# Nanobody replacements against an SCP2 domain-containing protein

Target, a bacterial SCP2 domain-containing protein: MRFLTAEWVDALDAALDAAHDVAEATRGIELVVQQEIHFAPEGDSAFHMSFQRGRVSARHGRHAEPDICFSQDYDTAVAIATGRLSAQTAFLQHRLRVQGDVVRLLEYQGALARVADVFAQLRENTEY

Starting nanobody: EVQLVESGGGLVQAGGSLRLSCVASGITRPSSLMAWYRQPPGNERDWVATILLDKLMYADSVKGRFTVSRDNAKNTLYLQMNSLEPEDTATYYCWDNYYDIWGQGTLVTVSS

This is the structural model for those sequences.
Amino acid sequence: MRFLTAEWVDALDAALDAAHDVAEATRGIELVVQQEIHFAPEGDSAFHMSFQRGRVSARHGRHAEPDICFSQDYDTAVAIATGRLSAQTAFLQHRLRVQGDVVRLLEYQGALARVADVFAQLRENTEY
Amino acid sequence: EVQLVESGGGLVQAGGSLRLSCVASGITRPSSLMAWYRQPPGNERDWVATILLDKLMYADSVKGRFTVSRDNAKNTLYLQMNSLEPEDTATYYCWDNYYDIWGQGTLVTVSS
């Protein structure tokens, strides 16, 4: 399945739903995170993740009222997803734009690491 | 109209100190996240230091020598630079995450 397609986002959603450690780590979190990716092979792509006190879902497209929005080009998104670049380094290099409630990102960083494990789980079946 | 204006750059001998200021004008609220970057002559712009609320982060090359701080009452971000080295020679830029804007920069030249 190709990275950032609707099919890929559906696979991400199913993997998030099945991850017990994600559910435990995100029990105290209520947050909507929007992802905007530019210059993907099929054009601009967007998806969002909703954290609802231990339930985490992913949906293709744009949420009406995200708490946080990440913006990046496709090459940066691939570098992060494949482990070649950390999200922190991408932000410091100004390759990743972060808008919204950045203070809550800092507060939740430990729990969000469990979500990154799910992204790693998908790599083997993902075409970049 | 939001603008960032850096000042305090100049010529200093190695081992010296400078304090840079970045004054924000036209803002309606202080930003939680601001940073300093630098561009050495003929090179890419490099990250120097970030302030997010009270959390301070520094590039390894400046850790222990530079201190970022701010005064929200004056809408001013500071960079205190101590033990300056010739490798610190660069144009220093202030950046504000909320407005996604840069200043025009202030030149720091460190002579040996």
């Amino acid at each position: 399945m190709r990275f950032l397609t609707a099919e890929w986002v559906d696979a991400l959603d199913a993997a998030l739903d099945a991850a017990h450690d994600v559910a435990e780590a995100t029990r105290g979190i209520e947050l909507v995170v929007q992802q905007e990716i530019h210059f993907a092979p099929e054009g601009d792509s967007a998806f969002h993740m909703s954290f609802q006190r231990g339930r985490v879902s992913a949906r293709h497209g744009r949420h009406a009222e995200p708490d946080i929005c990440f913006s990046q080009d496709y090459d940066t998104a691939v570098a992060i997803a494949t482990g070649r670049l950390s999200a922190q380094t991408a932000f410091l290099q100004h390759r990743l734009r972060v808008q919204g409630d950045v203070v809550r990102l800092l507060e939740y960083q430990g729990a969000l690491a469990r979500v990154a494990d799910v992204f790693a789980q998908l790599r083997e079946n993902t075409e970049y | 109209e939001v603008q960032l204006v850096e000042s305090g750059g100049g010529l200093v001998q190695a081992g010296g100190s400078l304090r840079l200021s970045c004054v924000a004008s036209g803002i309606t609220r202080p930003s939680s996240l601001m940073a300093w970057y630098r561009q050495p002559p003929g090179n890419e712009r490099d990250w120097v230091a970030t302030i997010l609320l009270d959390k301070l982060m520094y590039a390894d090359s400046v850790k222990g020598r530079f201190t970022v701080s701010r005064d929200n009452a004056k809408n001013t971000l500071y960079l205190q630079m101590n033990s300056l080295e010739p490798e610190d020679t660069a144009t220093y830029y202030c950046w504000d995450n909320y407005y996604d804007i840069w200043g025009q920069g202030t030149l720091v030249t460190v002579s040996s």

Every structure and binding effect described here is a computer prediction; nothing has been measured.

## p.Tyr98Glu

Residues are numbered sequentially along each chain, not by an antibody scheme. The first candidate changes binder Tyr98, in CDR3, which makes no lasting contact with the target in the starting design, the first reference. The replacement exchanges a large aromatic side chain for a smaller, negatively charged one.

This replacement is predicted to be advantageous, and the candidate becomes the reference. Glu98 makes no lasting contact either, so the contacts do not explain the gain. A general attraction between its negative charge and the target's positively charged Arg97 is possible, but no salt bridge is seen.

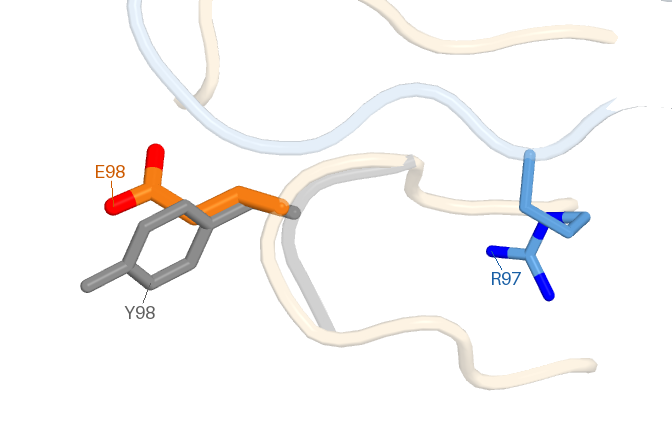
Close-up of p.Tyr98Glu, with the old side chain in gray, the new one in orange and target residue Arg97 in blue. These views use one predicted model apiece and draw its polar contacts as dashes; the description keeps to bonds found in a majority of the models.

## p.Leu52Trp

Binder Leu52 sits in CDR2 and rests against target Leu106, on a helix. The replacement keeps the position hydrophobic but puts a much larger aromatic side chain there, one that can also donate a hydrogen bond.

The predicted effect is strongly advantageous, and Trp52 is carried forward. It now lies against target Val102, Leu105, Leu106 and Gln109, and its side chain hydrogen-bonds to the backbone of Val102. Neighboring binder Leu53 also gains contact with Leu106. The likely reason is size: tryptophan covers far more of this greasy helix than leucine does.

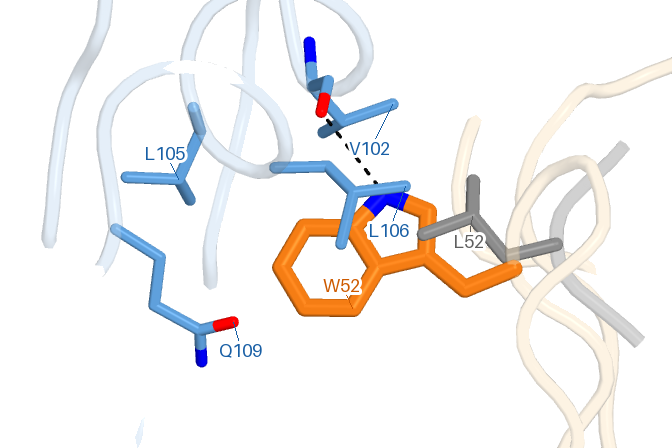
Close-up of p.Leu52Trp with target residues Val102, Leu105, Leu106 and Gln109.

## p.Leu53Phe

Next door in CDR2, binder Leu53 nestles against target Val103 and Leu106 in the reference. Phenylalanine is also hydrophobic, but bulkier and aromatic.

Here the replacement is predicted to be severely damaging, and the reference stands. The model finds no placement of this candidate that can be trusted, so there are no new contacts to read. The larger ring may simply not fit where leucine does.

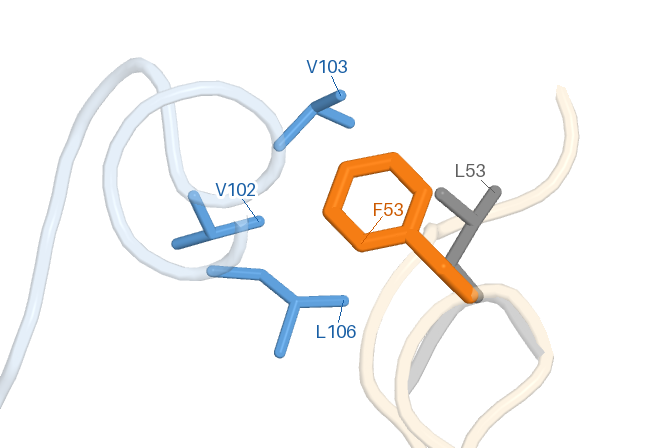
Close-up of p.Leu53Phe, laid onto the earlier design's pose, with target residues Val102, Val103 and Leu106.

## p.Leu33Ala

Binder Leu33, in CDR1, touches two hydrophobic target residues, Phe91 and Val102. Alanine keeps the nonpolar character but removes most of the side chain.

Cutting the side chain back is predicted to be severely damaging; the reference is unchanged. The candidate has no reliable modelled pose. Alanine is probably too small to fill the space leucine occupies between the two partners.

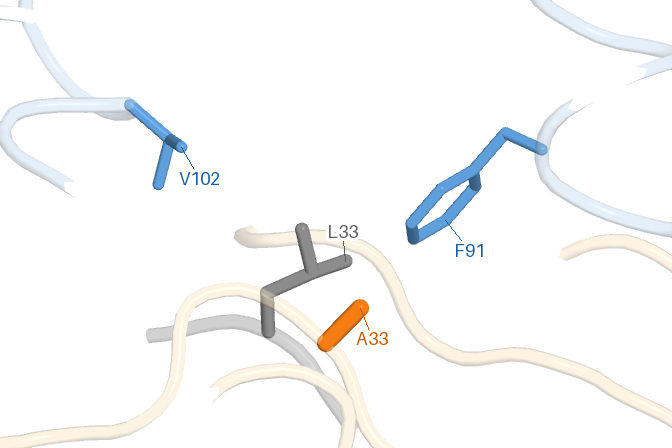
Close-up of p.Leu33Ala with target residues Phe91 and Val102.

## p.Trp95Leu

At the start of CDR3, binder Trp95 lies against target Phe91 and His94, both of which carry aromatic rings. Leucine is still hydrophobic, but smaller and without a ring.

A severely damaging effect is predicted, and Trp95 stays in the reference. Again the model offers no dependable pose. Loss of the broad aromatic surface facing Phe91 and His94 is the likely cause.

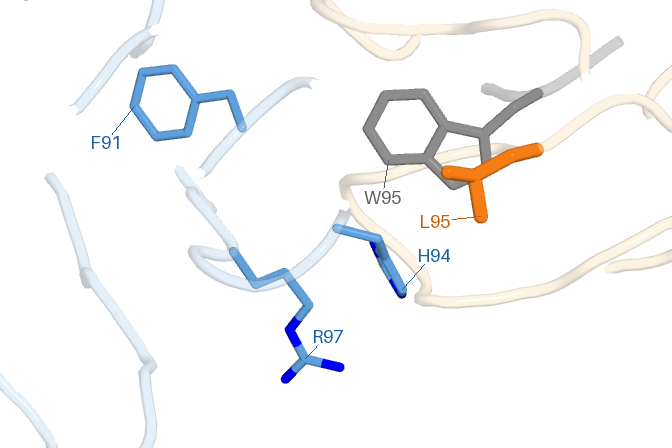
Close-up of p.Trp95Leu with target residues Phe91, His94 and Arg97.

## p.Asn97Leu

Binder Asn97, in CDR3, is busy. It touches target Phe91, its side chain hydrogen-bonds to Arg97 and to the backbone of Val98, and its own backbone makes another hydrogen bond to Arg97. Leucine is similar in size but cannot form side-chain hydrogen bonds.

The candidate is predicted to be severely damaged by this change, so Asn97 remains. No convincing pose is recovered. Losing the side chain's polar links to Arg97 and Val98 is a reasonable explanation.

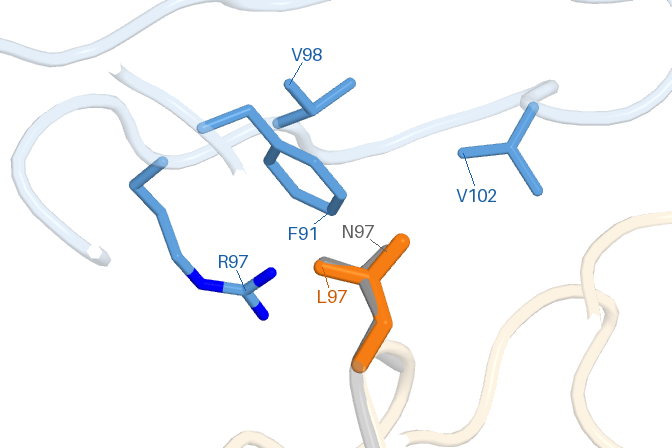
Close-up of p.Asn97Leu, laid onto the earlier design's pose, with target residues Phe91, Arg97, Val98 and Val102.

## p.Trp52Ile

This candidate returns to CDR2, where binder Trp52 in the reference covers target Val102, Leu105, Leu106 and Gln109 and hydrogen-bonds to the backbone of Val102. Isoleucine is hydrophobic and branched, but much smaller.

The replacement is predicted to be damaging, though less drastically than the changes at Leu53, Leu33, Trp95 and Asn97, and it is not kept. Ile52 still reaches Leu106, but the other contacts and the hydrogen bond disappear, as does the contact between binder Leu53 and Leu106. The smaller side chain likely leaves much of the helix uncovered.

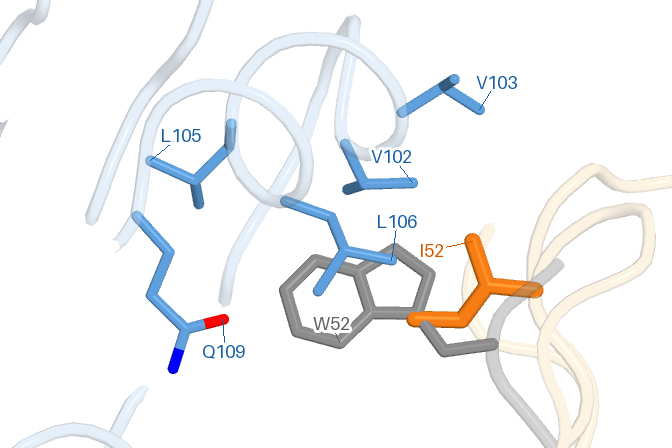
Close-up of p.Trp52Ile with target residues Val102, Val103, Leu105, Leu106 and Gln109.

## p.Asn97Ser

Binder Asn97 is changed again, with the same contacts at stake: Phe91, Arg97 and the backbone of Val98. Serine can form hydrogen bonds, but its side chain is shorter.

Even this polar substitute is predicted to be severely damaging, and the reference holds. The model gives no confident placement. Serine may be too short to reach what asparagine reaches, which would mean that polarity alone is not enough.

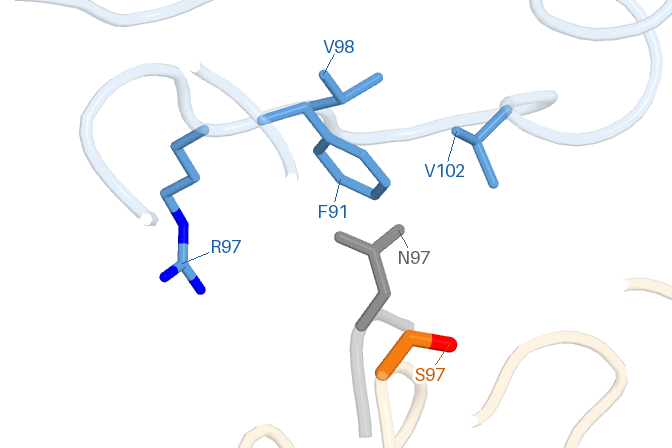
Close-up of p.Asn97Ser with target residues Phe91, Arg97, Val98 and Val102.

## p.Ser32Phe

Binder Ser32, in CDR1, only grazes target Val102 and Val103. Phenylalanine offers a large hydrophobic ring in place of a small polar group.

Despite the hydrophobic neighbors, the predicted effect is severely damaging, and Ser32 is retained. Phe32 does settle against Val103, so the local contact improves while the candidate as a whole gets worse. The listed contacts do not say why; crowding by the bulky ring is one possibility.

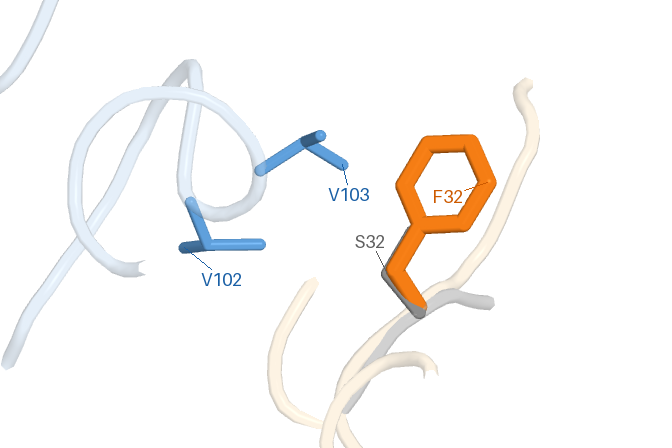
Close-up of p.Ser32Phe with target residues Val102 and Val103.

## p.Thr50Leu

Binder Thr50, at the edge of CDR2, makes only slight contact with target Leu92. Leucine is larger and fully nonpolar.

This candidate is predicted to be advantageous and becomes the new reference. Leu50 rests against target Phe91, and binder Tyr37, a framework residue, gains both a hydrogen bond to His94 and contact with its side chain. A larger hydrophobic group probably suits the surface near Phe91 better than threonine.

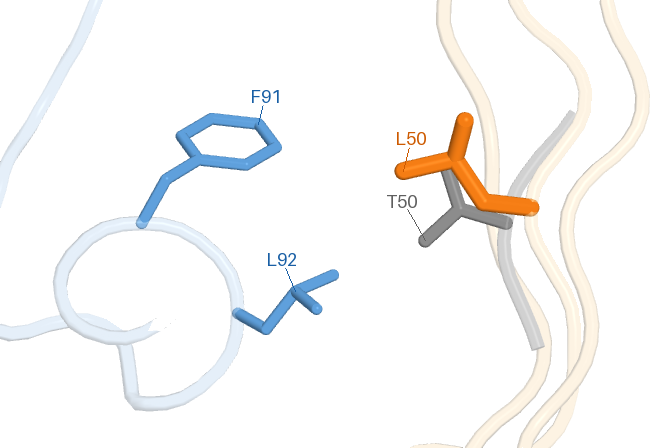
Close-up of p.Thr50Leu with target residues Phe91 and Leu92.

## p.Lys55Leu

Binder Lys55, in CDR2, lies against target Leu106. The replacement removes a positive charge and a long, flexible chain in favor of a compact hydrophobic one.

The change is predicted to be tolerated, with binding about the same, and the reference is left as it was. Leu55 has only a light touch on Leu106. The lysine charge has no target partner in the model, which may be why losing it costs little.

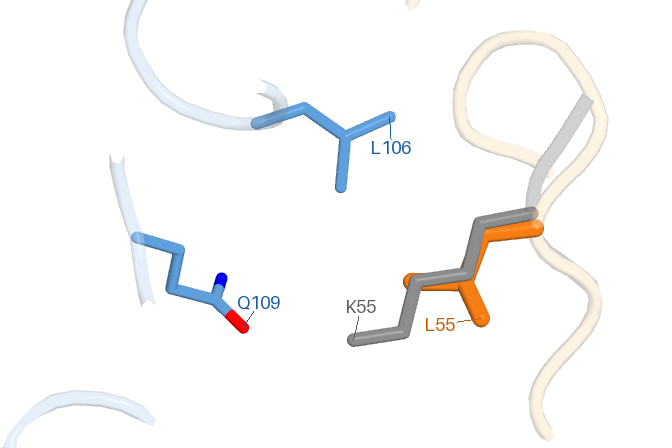
Close-up of p.Lys55Leu with target residues Leu106 and Gln109.

## p.Asp100Leu

Binder Asp100, in CDR3, contacts target Arg97 and forms a salt bridge with it. Leucine has comparable bulk but no charge.

Removing the charge is predicted to be severely damaging, and Asp100 stays. No reliable pose emerges. The simplest inference is that Arg97 needs its negatively charged partner, which leucine cannot replace.

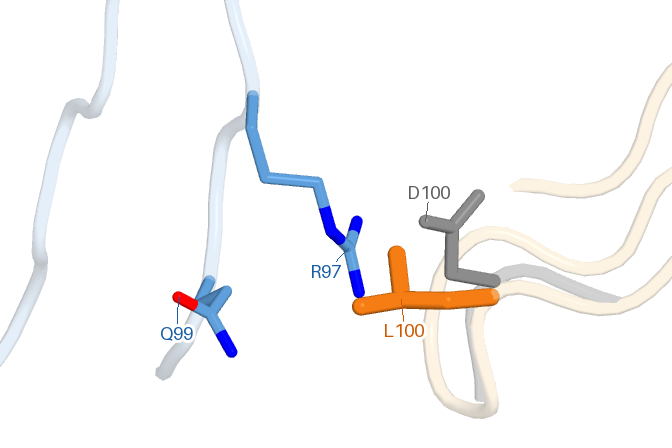
Close-up of p.Asp100Leu, laid onto the earlier design's pose, with target residues Arg97 and Gln99.

## p.Asn97His

Asn97 of the binder still contacts Phe91 and hydrogen-bonds to Arg97 and the backbone of Val98. Histidine can also hydrogen-bond, but it carries a larger, aromatic ring.

Histidine is predicted to be severely damaging here, so the reference does not change. His97 keeps the contact with Phe91 and the hydrogen bond to the backbone of Val98, but both hydrogen bonds to Arg97 are gone. Elsewhere, binder Leu33 loses Val102, Trp52 loses its hydrogen bond to the backbone of Val102, and Leu53 loses Leu106. The bigger ring may shift the binder enough to disturb these distant contacts.

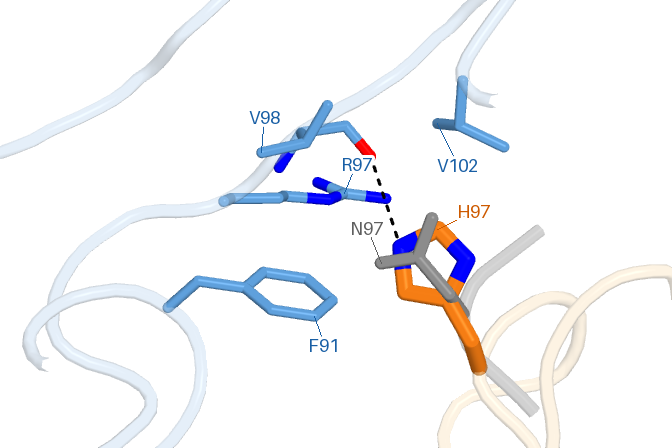
Close-up of p.Asn97His with target residues Phe91, Arg97, Val98 and Val102.

## p.Asn97Arg

The same asparagine, with the same contacts, is now exchanged for a long, positively charged side chain.

Once more the prediction is severely damaging, and Asn97 is kept. The candidate has no trustworthy pose. Placing a positive charge close to the target's own Arg97 probably causes repulsion, and the added length may not fit.

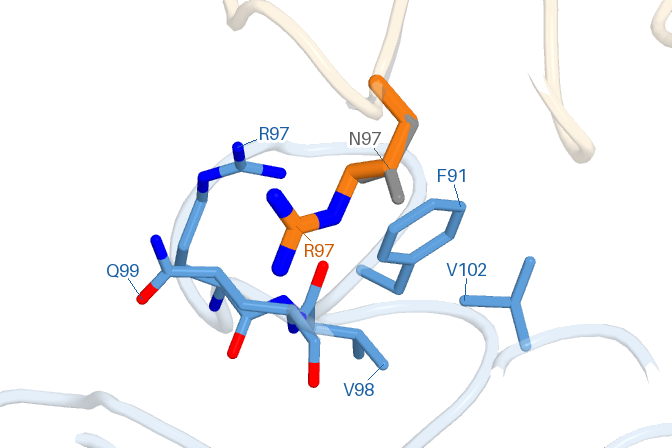
Close-up of p.Asn97Arg, laid onto the earlier design's pose, with target residues Phe91, Arg97, Val98, Gln99 and Val102.

## p.Trp52Phe

In the current reference, binder Trp52 touches target Val102, Leu105 and Leu106 and hydrogen-bonds to the backbone of Val102. Phenylalanine remains aromatic but is smaller and has no side-chain hydrogen-bond donor.

The replacement is predicted to be damaging, to a moderate degree, and Trp52 stays. Phe52 rests against Val102, Val103 and Leu106, but the hydrogen bond is lost. So are three contacts elsewhere: binder Leu33 with Val102, Leu53 with Leu106, and Met57 with Gln88. An aromatic ring alone does not seem to replace tryptophan's size and hydrogen bond.

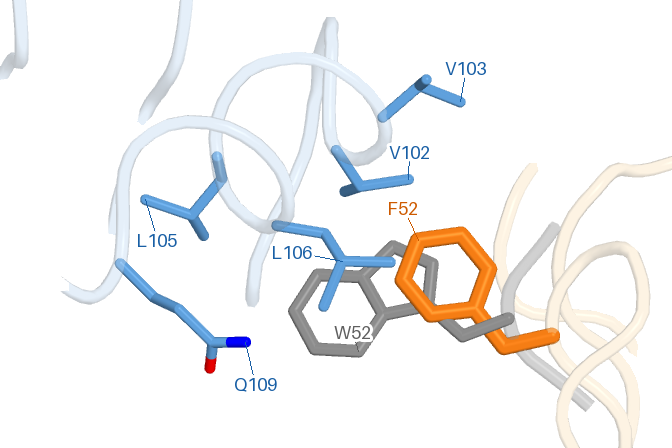
Close-up of p.Trp52Phe with target residues Val102, Val103, Leu105, Leu106 and Gln109.

## p.Leu53Ile

Binder Leu53 lies against target Leu106 in the reference. Isoleucine has the same size and hydrophobicity, with its branch in a different place.

Binding is predicted to be about the same: the swap is tolerated but not carried forward. Ile53 contacts both Val103 and Leu106. The similar bulk of the two side chains likely explains the small effect.

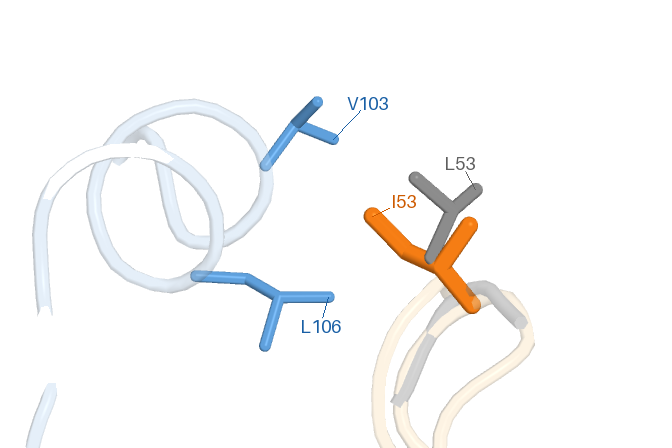
Close-up of p.Leu53Ile with target residues Val103 and Leu106.

## The final design

The overall best is the last reference, p.Tyr98Glu/p.Leu52Trp/p.Thr50Leu, predicted to bind far better than the starting nanobody.

Final nanobody: EVQLVESGGGLVQAGGSLRLSCVASGITRPSSLMAWYRQPPGNERDWVALIWLDKLMYADSVKGRFTVSRDNAKNTLYLQMNSLEPEDTATYYCWDNEYDIWGQGTLVTVSS

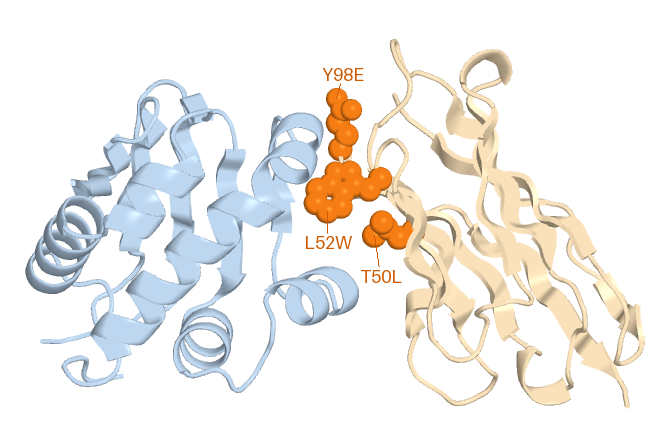
The whole final complex, with the target in pale blue, the binder in pale orange and the side chains that differ from the start as orange spheres.

## What this target wants from a binder

The predictions favor a hydrophobic CDR2 against the target's helical surface. Position 52 wants tryptophan: leucine, isoleucine and phenylalanine all fare worse. Position 53 accepts leucine or isoleucine but not phenylalanine, and position 50 prefers leucine to threonine. Position 55 is lenient, with lysine and leucine nearly equal.

Around target Phe91, the predictions favor leucine at position 33 and tryptophan at position 95; the smaller side chains tried there are heavily penalized. Position 32 is better left as a small serine than filled with phenylalanine.

Near target Arg97, polar precision matters. Position 100 favors aspartate, whose charge pairs with the arginine. Position 97 favors asparagine over every alternative tried, whether nonpolar, shorter, bulkier or positively charged. Glutamate at position 98 is also favored over tyrosine, though its contacts do not show why.

What to avoid, then, is trimming the large hydrophobic side chains, forcing extra bulk into positions 32 and 53, and giving up the polar partners of Arg97. Binder Tyr37, Trp47, Met57 and Trp102 also touch the target in the final model, but no replacement tests them, so their importance remains open.